Biochemist: The target is a DUF7793 domain-containing protein: MKRIVETEWTTMWLENDILFFVWKEGISIDLSGAKKTVARRMLLQQGKPYRILCNINGVRHIEKEAWHFLSGEGAELVEELVLVAATPLERVFSKYISTRLRSAPIKVFPDMETARKYLMQHR

The starting binder is a nanobody, numbered sequentially along its chain: QVQLQESGGGLVQPGGSLRLSCAASGDVSSIRFAGWYRQSPGKQRELVATIATRGRKYHVYSVKGRFTISRENAKNAWYLQMNSLKPEDTGVYYCHAFLSDTLSSWGQGTQVTVSS

Modelled complex:
Amino acid sequence: MKRIVETEWTTMWLENDILFFVWKEGISIDLSGAKKTVARRMLLQQGKPYRILCNINGVRHIEKEAWHFLSGEGAELVEELVLVAATPLERVFSKYISTRLRSAPIKVFPDMETARKYLMQHR
Amino acid sequence: QVQLQESGGGLVQPGGSLRLSCAASGDVSSIRFAGWYRQSPGKQRELVATIATRGRKYHVYSVKGRFTISRENAKNAWYLQMNSLKPEDTGVYYCHAFLSDTLSSWGQGTQVTVSS
Repeated sequence: MKRIVETEWTTMWLENDILFFVWKEGISIDLSGAKKTVARRMLLQQGKPYRILCNINGVRHIEKEAWHFLSGEGAELVEELVLVAATPLERVFSKYISTRLRSAPIKVFPDMETARKYLMQHR
Repeated sequence: QVQLQESGGGLVQPGGSLRLSCAASGDVSSIRFAGWYRQSPGKQRELVATIATRGRKYHVYSVKGRFTISRENAKNAWYLQMNSLKPEDTGVYYCHAFLSDTLSSWGQGTQVTVSS
């Protein structure tokens, strides 16, 4: 049974030992929202690191303090980050995150299906 | 707040054992899971083991079978039993608690040195 966790900013669940972390379309993320979302992610993880499929499609804006948090303290318990970034703007953002995230390897894919295939093949 | 205090570190020969203890005080009911991290000289802090409120344990591969995390709810304490210690286990060990309202609380660290 798939347990789905909903927040104001994300939908997340565990499937085949992968944590799916999907941001909602049109949202803007401040530090408070980033902290609340990561707290819910870590509650779902129960202290175990996971490979995380993160879909940022449709995120409108992340405040500077929020993305510093997300690329640092907020990346705790991340074994590998797999980003889905489809639009040119999202790809620019993904490159920026890639230069900042130091606690886990990161890979970027254009869509959920390609990202999911990568994670299933590289168990 | 939650305050964490580690104890039990020291100098030990390879193959020896140590038991680390962490005592929590303050708003301990906010702790959702707890664990141990370590930091070797010149390296980043790394996860060693975690234990969830319901008792589920996780150990990183490098210590699995040698280290065991446990908890004692009545004392708001958790422990790391470290057996078959190797020189690469040398480092500062930090007690860690994940809280429902904030992300983490950390101890000050206790030194573990494994050398001939």

All structures and effects on binding here are computed, not measured.

What happens when the binder takes Phe33Tyr in CDR1 and Leu103Asn in CDR3?

Structural biologist: The pair is expected to hurt badly. In the starting design, Phe33 rests against the target's Met42, Gln46, Gly47 and Leu77, while Leu103 meets its Ala39 and Phe69. Both edits add polarity at largely nonpolar contacts, but the mutant cannot be placed reliably on the target, and neither edit can be blamed alone.

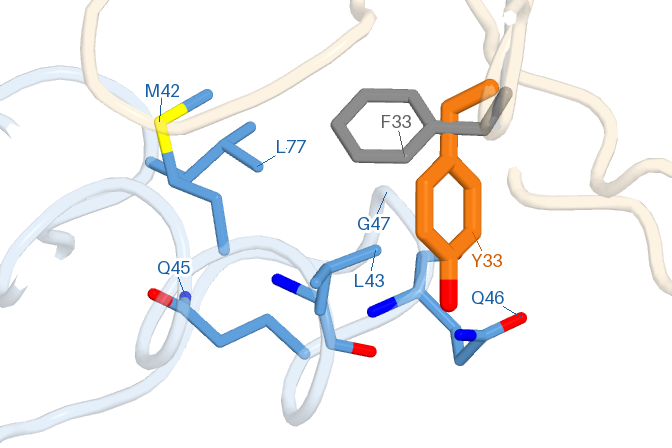
Phe33Tyr is laid onto the earlier pose near target Met42, Gln46, Gly47 and Leu77, with the old side chain gray, the new one orange and target residues blue. Here and below, any dashes link polar atoms that lie close in one sampled model; some don't hold up in repeat predictions, and the text doesn't count them.

Biochemist: What about Tyr58Gly in CDR2 with Phe98Tyr in CDR3?

Structural biologist: These should also hurt greatly. Tyr58 lies against the target's Lys48 and Pro49, and Phe98 against its helical Ala39, Met42 and Leu43. Glycine removes one ring, and tyrosine puts a hydroxyl on the other in greasy surroundings. Either could be costly, but no trustworthy pose emerges to tell us.

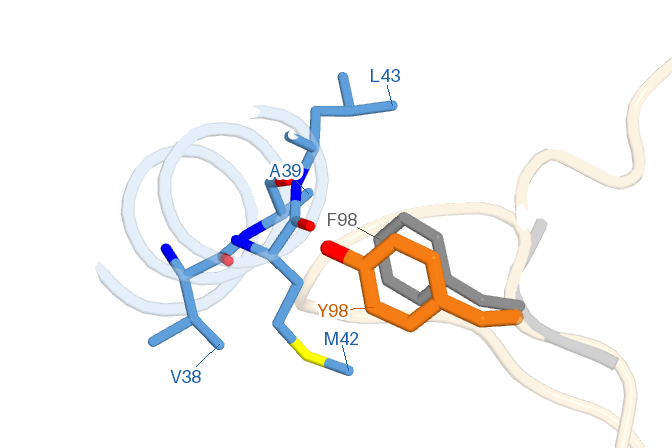
Phe98Tyr is overlaid on the earlier pose beside target Val38, Ala39, Met42 and Leu43.

Biochemist: And Tyr58Trp alone?

Structural biologist: It is expected to hurt. The binder adopts a different pose, in which tryptophan keeps the target's Pro49, leaves Lys48, reaches Leu77 and Glu79, and hydrogen-bonds to the backbone of Val78. The larger ring may not fit the original arrangement, and its new partners apparently do not compensate.

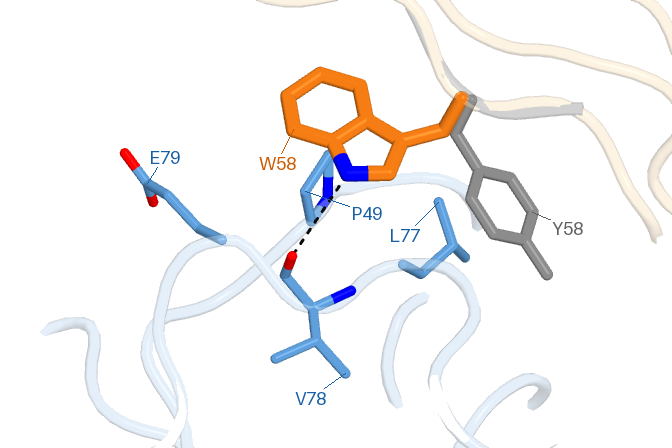
Tyr58Trp appears near target Pro49, Leu77, Val78 and Glu79, with the old binder laid onto the new pose.

Biochemist: How does Phe33Arg fare?

Structural biologist: It is predicted to hurt severely, leaving no dependable pose. A flexible, charged side chain replaces the ring that lay against the target's Met42 and Leu77. That hydrophobic surface probably offers little in return for stripping water from a charge.

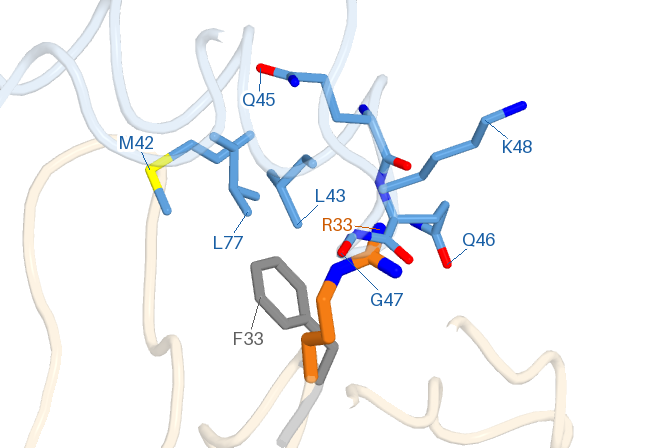
Phe33Arg is superimposed on the earlier pose near target Met42, Gln46, Gly47 and Leu77.

Biochemist: What does Thr50Ile do in CDR2?

Structural biologist: It should hurt a great deal, so the starting sequence remains the best design so far. Thr50 sits against the target's Gly47 and hydrogen-bonds to its backbone. Isoleucine is bulkier and lacks the hydroxyl, which may be why the mutant has no convincing placement.

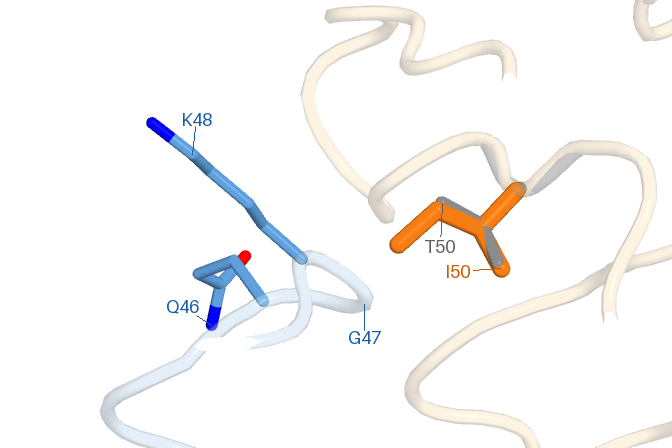
Thr50Ile is laid onto the earlier pose beside target Gln46, Gly47 and Lys48.

Biochemist: Suppose we combine Arg32Ile in CDR1 with Thr102Ala in CDR3.

Structural biologist: Together they are expected to help, and both carry forward in the best design so far. Arg32 touched the target's Leu43, whereas isoleucine covers Met42 as well. Thr102 had no stable partner, but alanine settles against the target's Lys35 and Phe69. Nonpolar side chains plausibly suit these helical surfaces, though the credit cannot be divided.

Elsewhere, the binder's Ala52 takes over from its Phe33 against target Gln46. Binder Tyr37 also stops packing against target Glu76, and binder Phe98 leaves target Ala39.

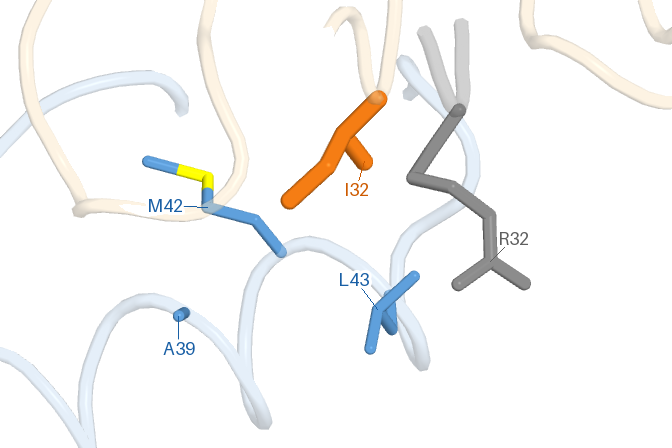
Arg32Ile is shown with target Ala39, Met42 and Leu43.

Biochemist: On that background, what about Arg56Tyr in CDR2?

Structural biologist: The prediction is that it hurts sharply. Arg56 hydrogen-bonds to the target's Tyr50, despite lying near the positive Lys48. Tyrosine finds no lasting contact, and the pose shifts. The binder's Leu47, Ala52 and Tyr58 lose target Pro49, Gln46 and Lys48 respectively, while its Phe33 and Phe98 gain target Gln46 and Leu43. A rigid ring here may unsettle the fit along that target loop.

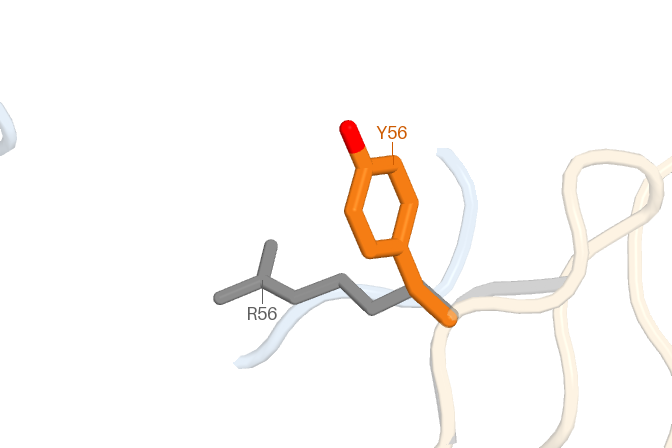
Arg56Tyr is shown with the old binder laid onto the new pose and no target residue close enough to draw.

Biochemist: And Arg56Gln together with Tyr58Phe?

Structural biologist: That mutant is expected to hurt binding. Glutamine gives up the bond to target Tyr50 and only grazes Gln46. Phenylalanine keeps the ring's contacts with target Lys48 and Pro49, but lacks the hydroxyl. This pair alone cannot show which loss matters.

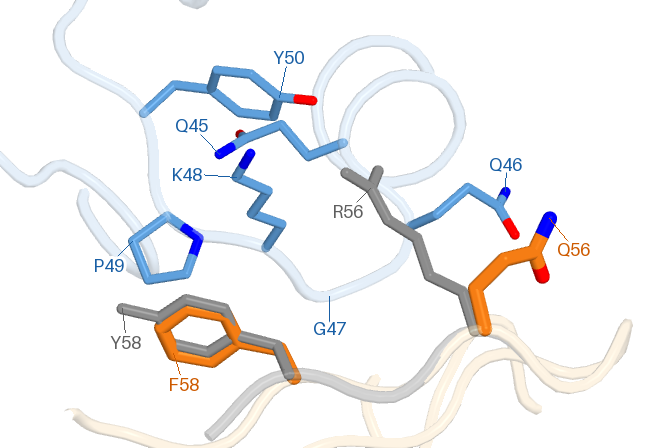
Tyr58Phe and Arg56Gln appear along the target stretch from Gln45 to Tyr50.

Biochemist: What comes of Ser100Arg in CDR3?

Structural biologist: It should hurt. Serine and arginine alike only brush the target's Ala39, so the added charge finds no partner. Binder Ala102 loses target Phe69, although binder Tyr37 regains its packing against target Glu76. The long side chain may disturb how CDR3 sits.

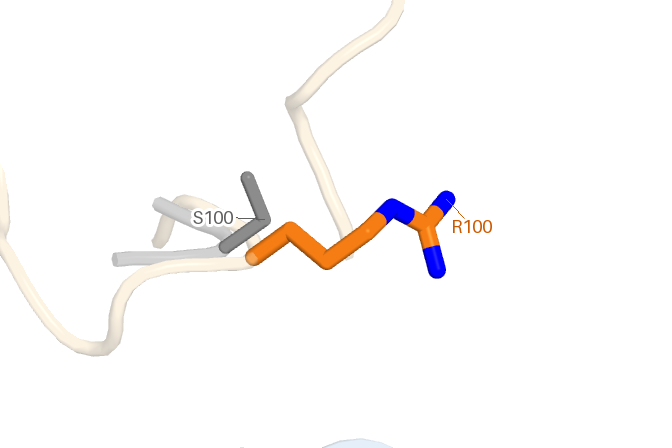
Ser100Arg is shown with no target residue near enough to draw.

Biochemist: How about Leu103Glu?

Structural biologist: This edit is expected to help, and it joins the best design so far. By now Leu103 makes only glancing contact with the target's Lys35, and glutamate turns that into a salt bridge. The target's negative Glu73 is also close, but the attraction seems to outweigh the repulsion.

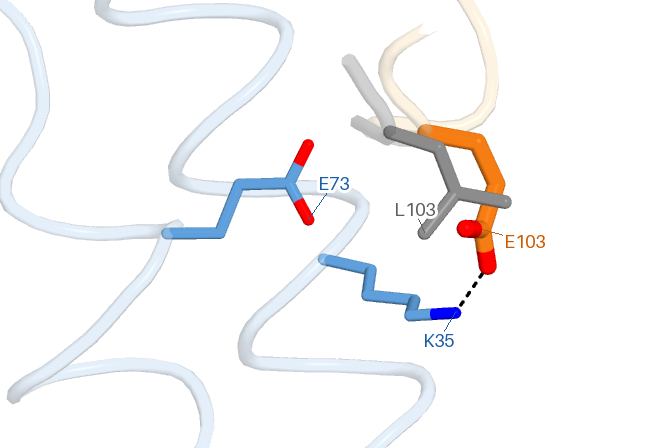
Leu103Glu is shown with target Lys35 and Glu73.

Biochemist: What if Ile32Leu comes with Arg54Ser in CDR2?

Structural biologist: They are predicted to hurt. Ile32 spans the target's Ala39, Met42 and Leu43, while leucine reaches only Leu43. Ser54 removes a positive charge near target Arg3 and hydrogen-bonds to target Gln46, but binder Arg56 loses its bond to the backbone of target Gln45. Isoleucine's branching may fit the helix better, though the edits are not separated.

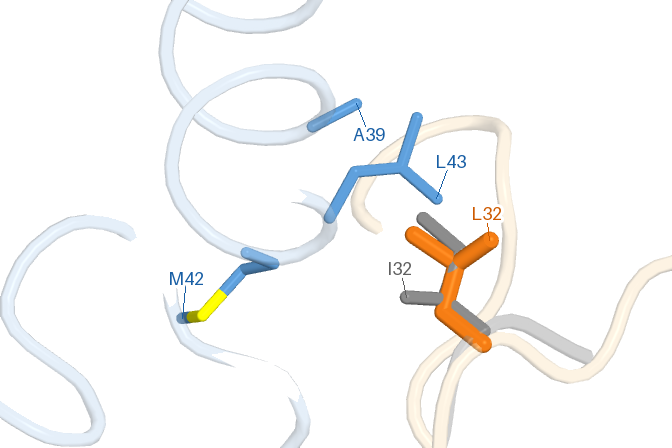
Ile32Leu appears beside target Ala39, Met42 and Leu43.

Biochemist: What does Phe33Tyr do by itself at this stage?

Structural biologist: It is expected to help, and is kept in the best design so far. Both rings lie against the target's Met42, Gly47 and Leu77, so the contacts do not explain the gain. The first mutant's trouble may therefore have come from Leu103Asn, or from the different background.

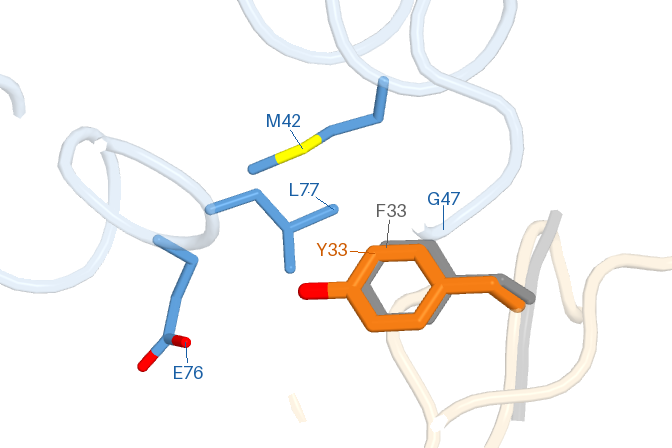
Phe33Tyr is shown among target Met42, Gly47, Glu76 and Leu77.

Biochemist: And Arg56Gln by itself?

Structural biologist: It should make little difference, so arginine stays. Arg56 hydrogen-bonds to the target's Tyr50 and Gln45 backbone, and leans on Gln46 and Lys48. Glutamine keeps only the Gln46 contact. Relief from repulsion by Lys48 may offset the losses. This casts suspicion on Tyr58Phe in the earlier pair, although the background has since changed.

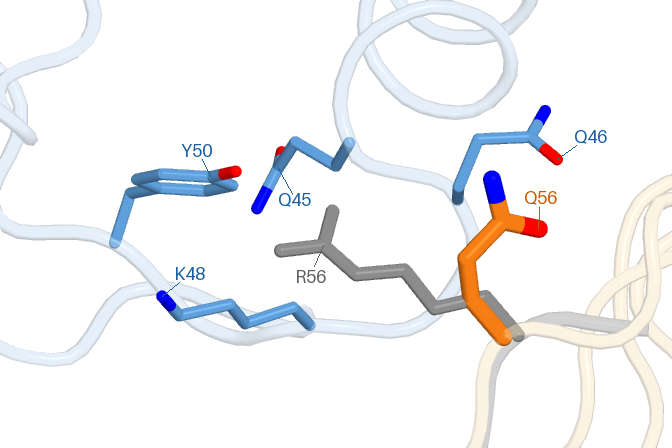
Arg56Gln appears with target Gln45, Gln46, Lys48 and Tyr50.

Biochemist: What is the effect of Ser104Tyr in CDR3?

Structural biologist: It is expected to hurt badly. Serine just skims the target's Glu73, whereas tyrosine presses against Glu73 and Glu76. Meanwhile binder Ile32 loses target Ala39, and binder Ala102 loses target Phe69. Fitting a large ring against those acidic residues may pull the binder away from more useful hydrophobic contacts.

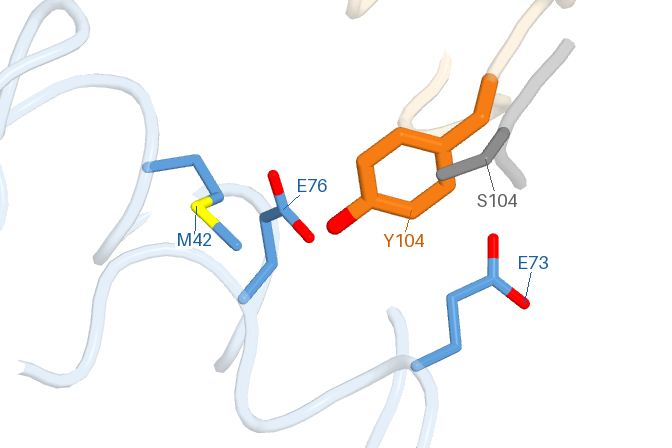
Ser104Tyr is shown near target Met42, Glu73 and Glu76.

Biochemist: How do Arg56Met and Phe98Tyr fare together?

Structural biologist: They should hurt greatly. Methionine retains only target Gln46, and either ring at binder position 98 touches target Met42. Since glutamine shed the same contacts at position 56 without evident cost, the new hydroxyl on residue 98 is a reasonable suspect. However, no mutant isolates Phe98Tyr.

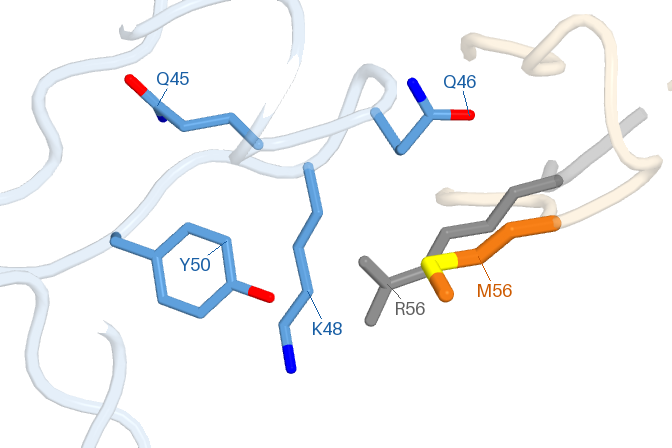
Arg56Met appears beside target Gln45, Gln46, Lys48 and Tyr50.

Biochemist: What about Tyr58Gly with Glu103Ala?

Structural biologist: The combination is predicted to hurt. It removes both the ring against target Lys48 and Pro49 and the salt bridge to target Lys35, and neither replacement holds a contact. Binder Arg56 also loses target Gln45 and Gln46, while escaping the charge of Lys48. Binder Tyr61 picks up target Pro49 and a hydrogen bond to the Gly47 backbone, apparently too little to compensate.

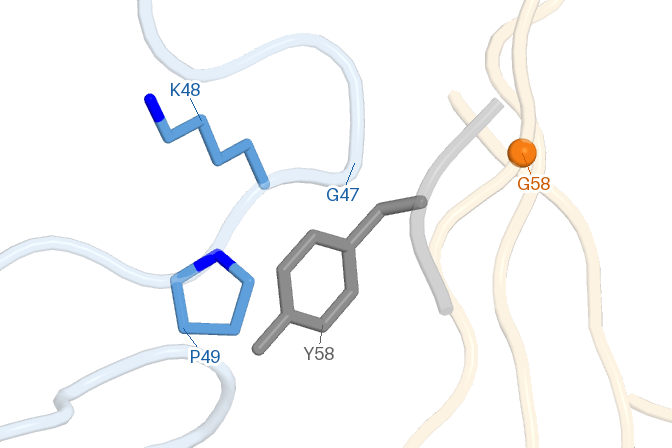
Tyr58Gly is shown with target Gly47, Lys48 and Pro49.

Biochemist: And Tyr33Phe with Arg54Phe?

Structural biologist: These edits are expected to hurt. Phe33 keeps the target's Met42, Gly47 and Leu77, but undoes an edit that was favorable alone. Phe54 loses arginine's faint contact with target Gln46, and binder Arg56 loses its bond to the target's Gln45 backbone. Both edits may contribute.

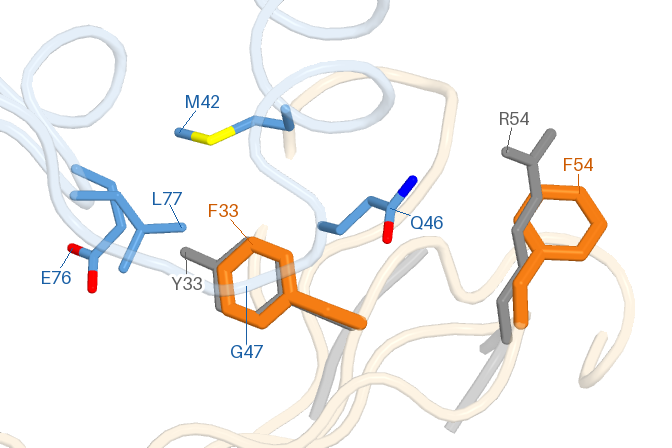
Tyr33Phe and Arg54Phe appear with target Met42, Gln46, Gly47, Glu76 and Leu77.

Biochemist: Which design comes out best overall?

Structural biologist: The one carrying Arg32Ile, Phe33Tyr, Thr102Ala and Leu103Glu. It is predicted to bind far better than the start, with a confidently modelled interface. Its sequence is: QVQLQESGGGLVQPGGSLRLSCAASGDVSSIIYAGWYRQSPGKQRELVATIATRGRKYHVYSVKGRFTISRENAKNAWYLQMNSLKPEDTGVYYCHAFLSDAESSWGQGTQVTVSS

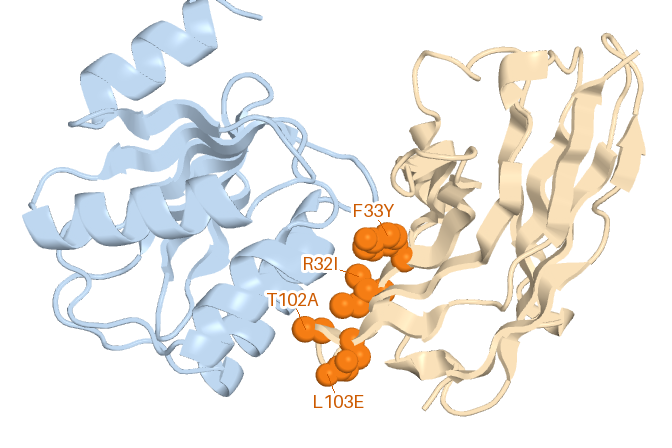
The final complex has the target in pale blue and the binder in pale orange, with side chains that differ from the start as orange spheres.

Biochemist: So what does this target want from a binder?

Structural biologist: The predictions favor hydrophobic cover for the target's Ala39, Met42, Leu43 and Leu77, supplied by isoleucine at binder position 32, tyrosine at 33 and phenylalanine at 98. In CDR3, the favored design sets a small Ala102 against target Lys35 and Phe69, with an acidic Glu103 pairing with that lysine.

Along the target loop from Gln46 to Pro49, they favor the binder's small, hydrogen-bonding Thr50 and its Tyr58 ring, with a flexible polar residue, arginine or glutamine, at 56. The framework contributes too, with Tyr37 bonding to target Glu76 and Leu47 resting on target Pro49, though neither framework position is varied.

They argue against arginine at binder positions 33 and 100, isoleucine at 50, tryptophan at 58, and tyrosine at 56 or 104. Added bulk appears to be a poor trade when its new contacts displace existing ones.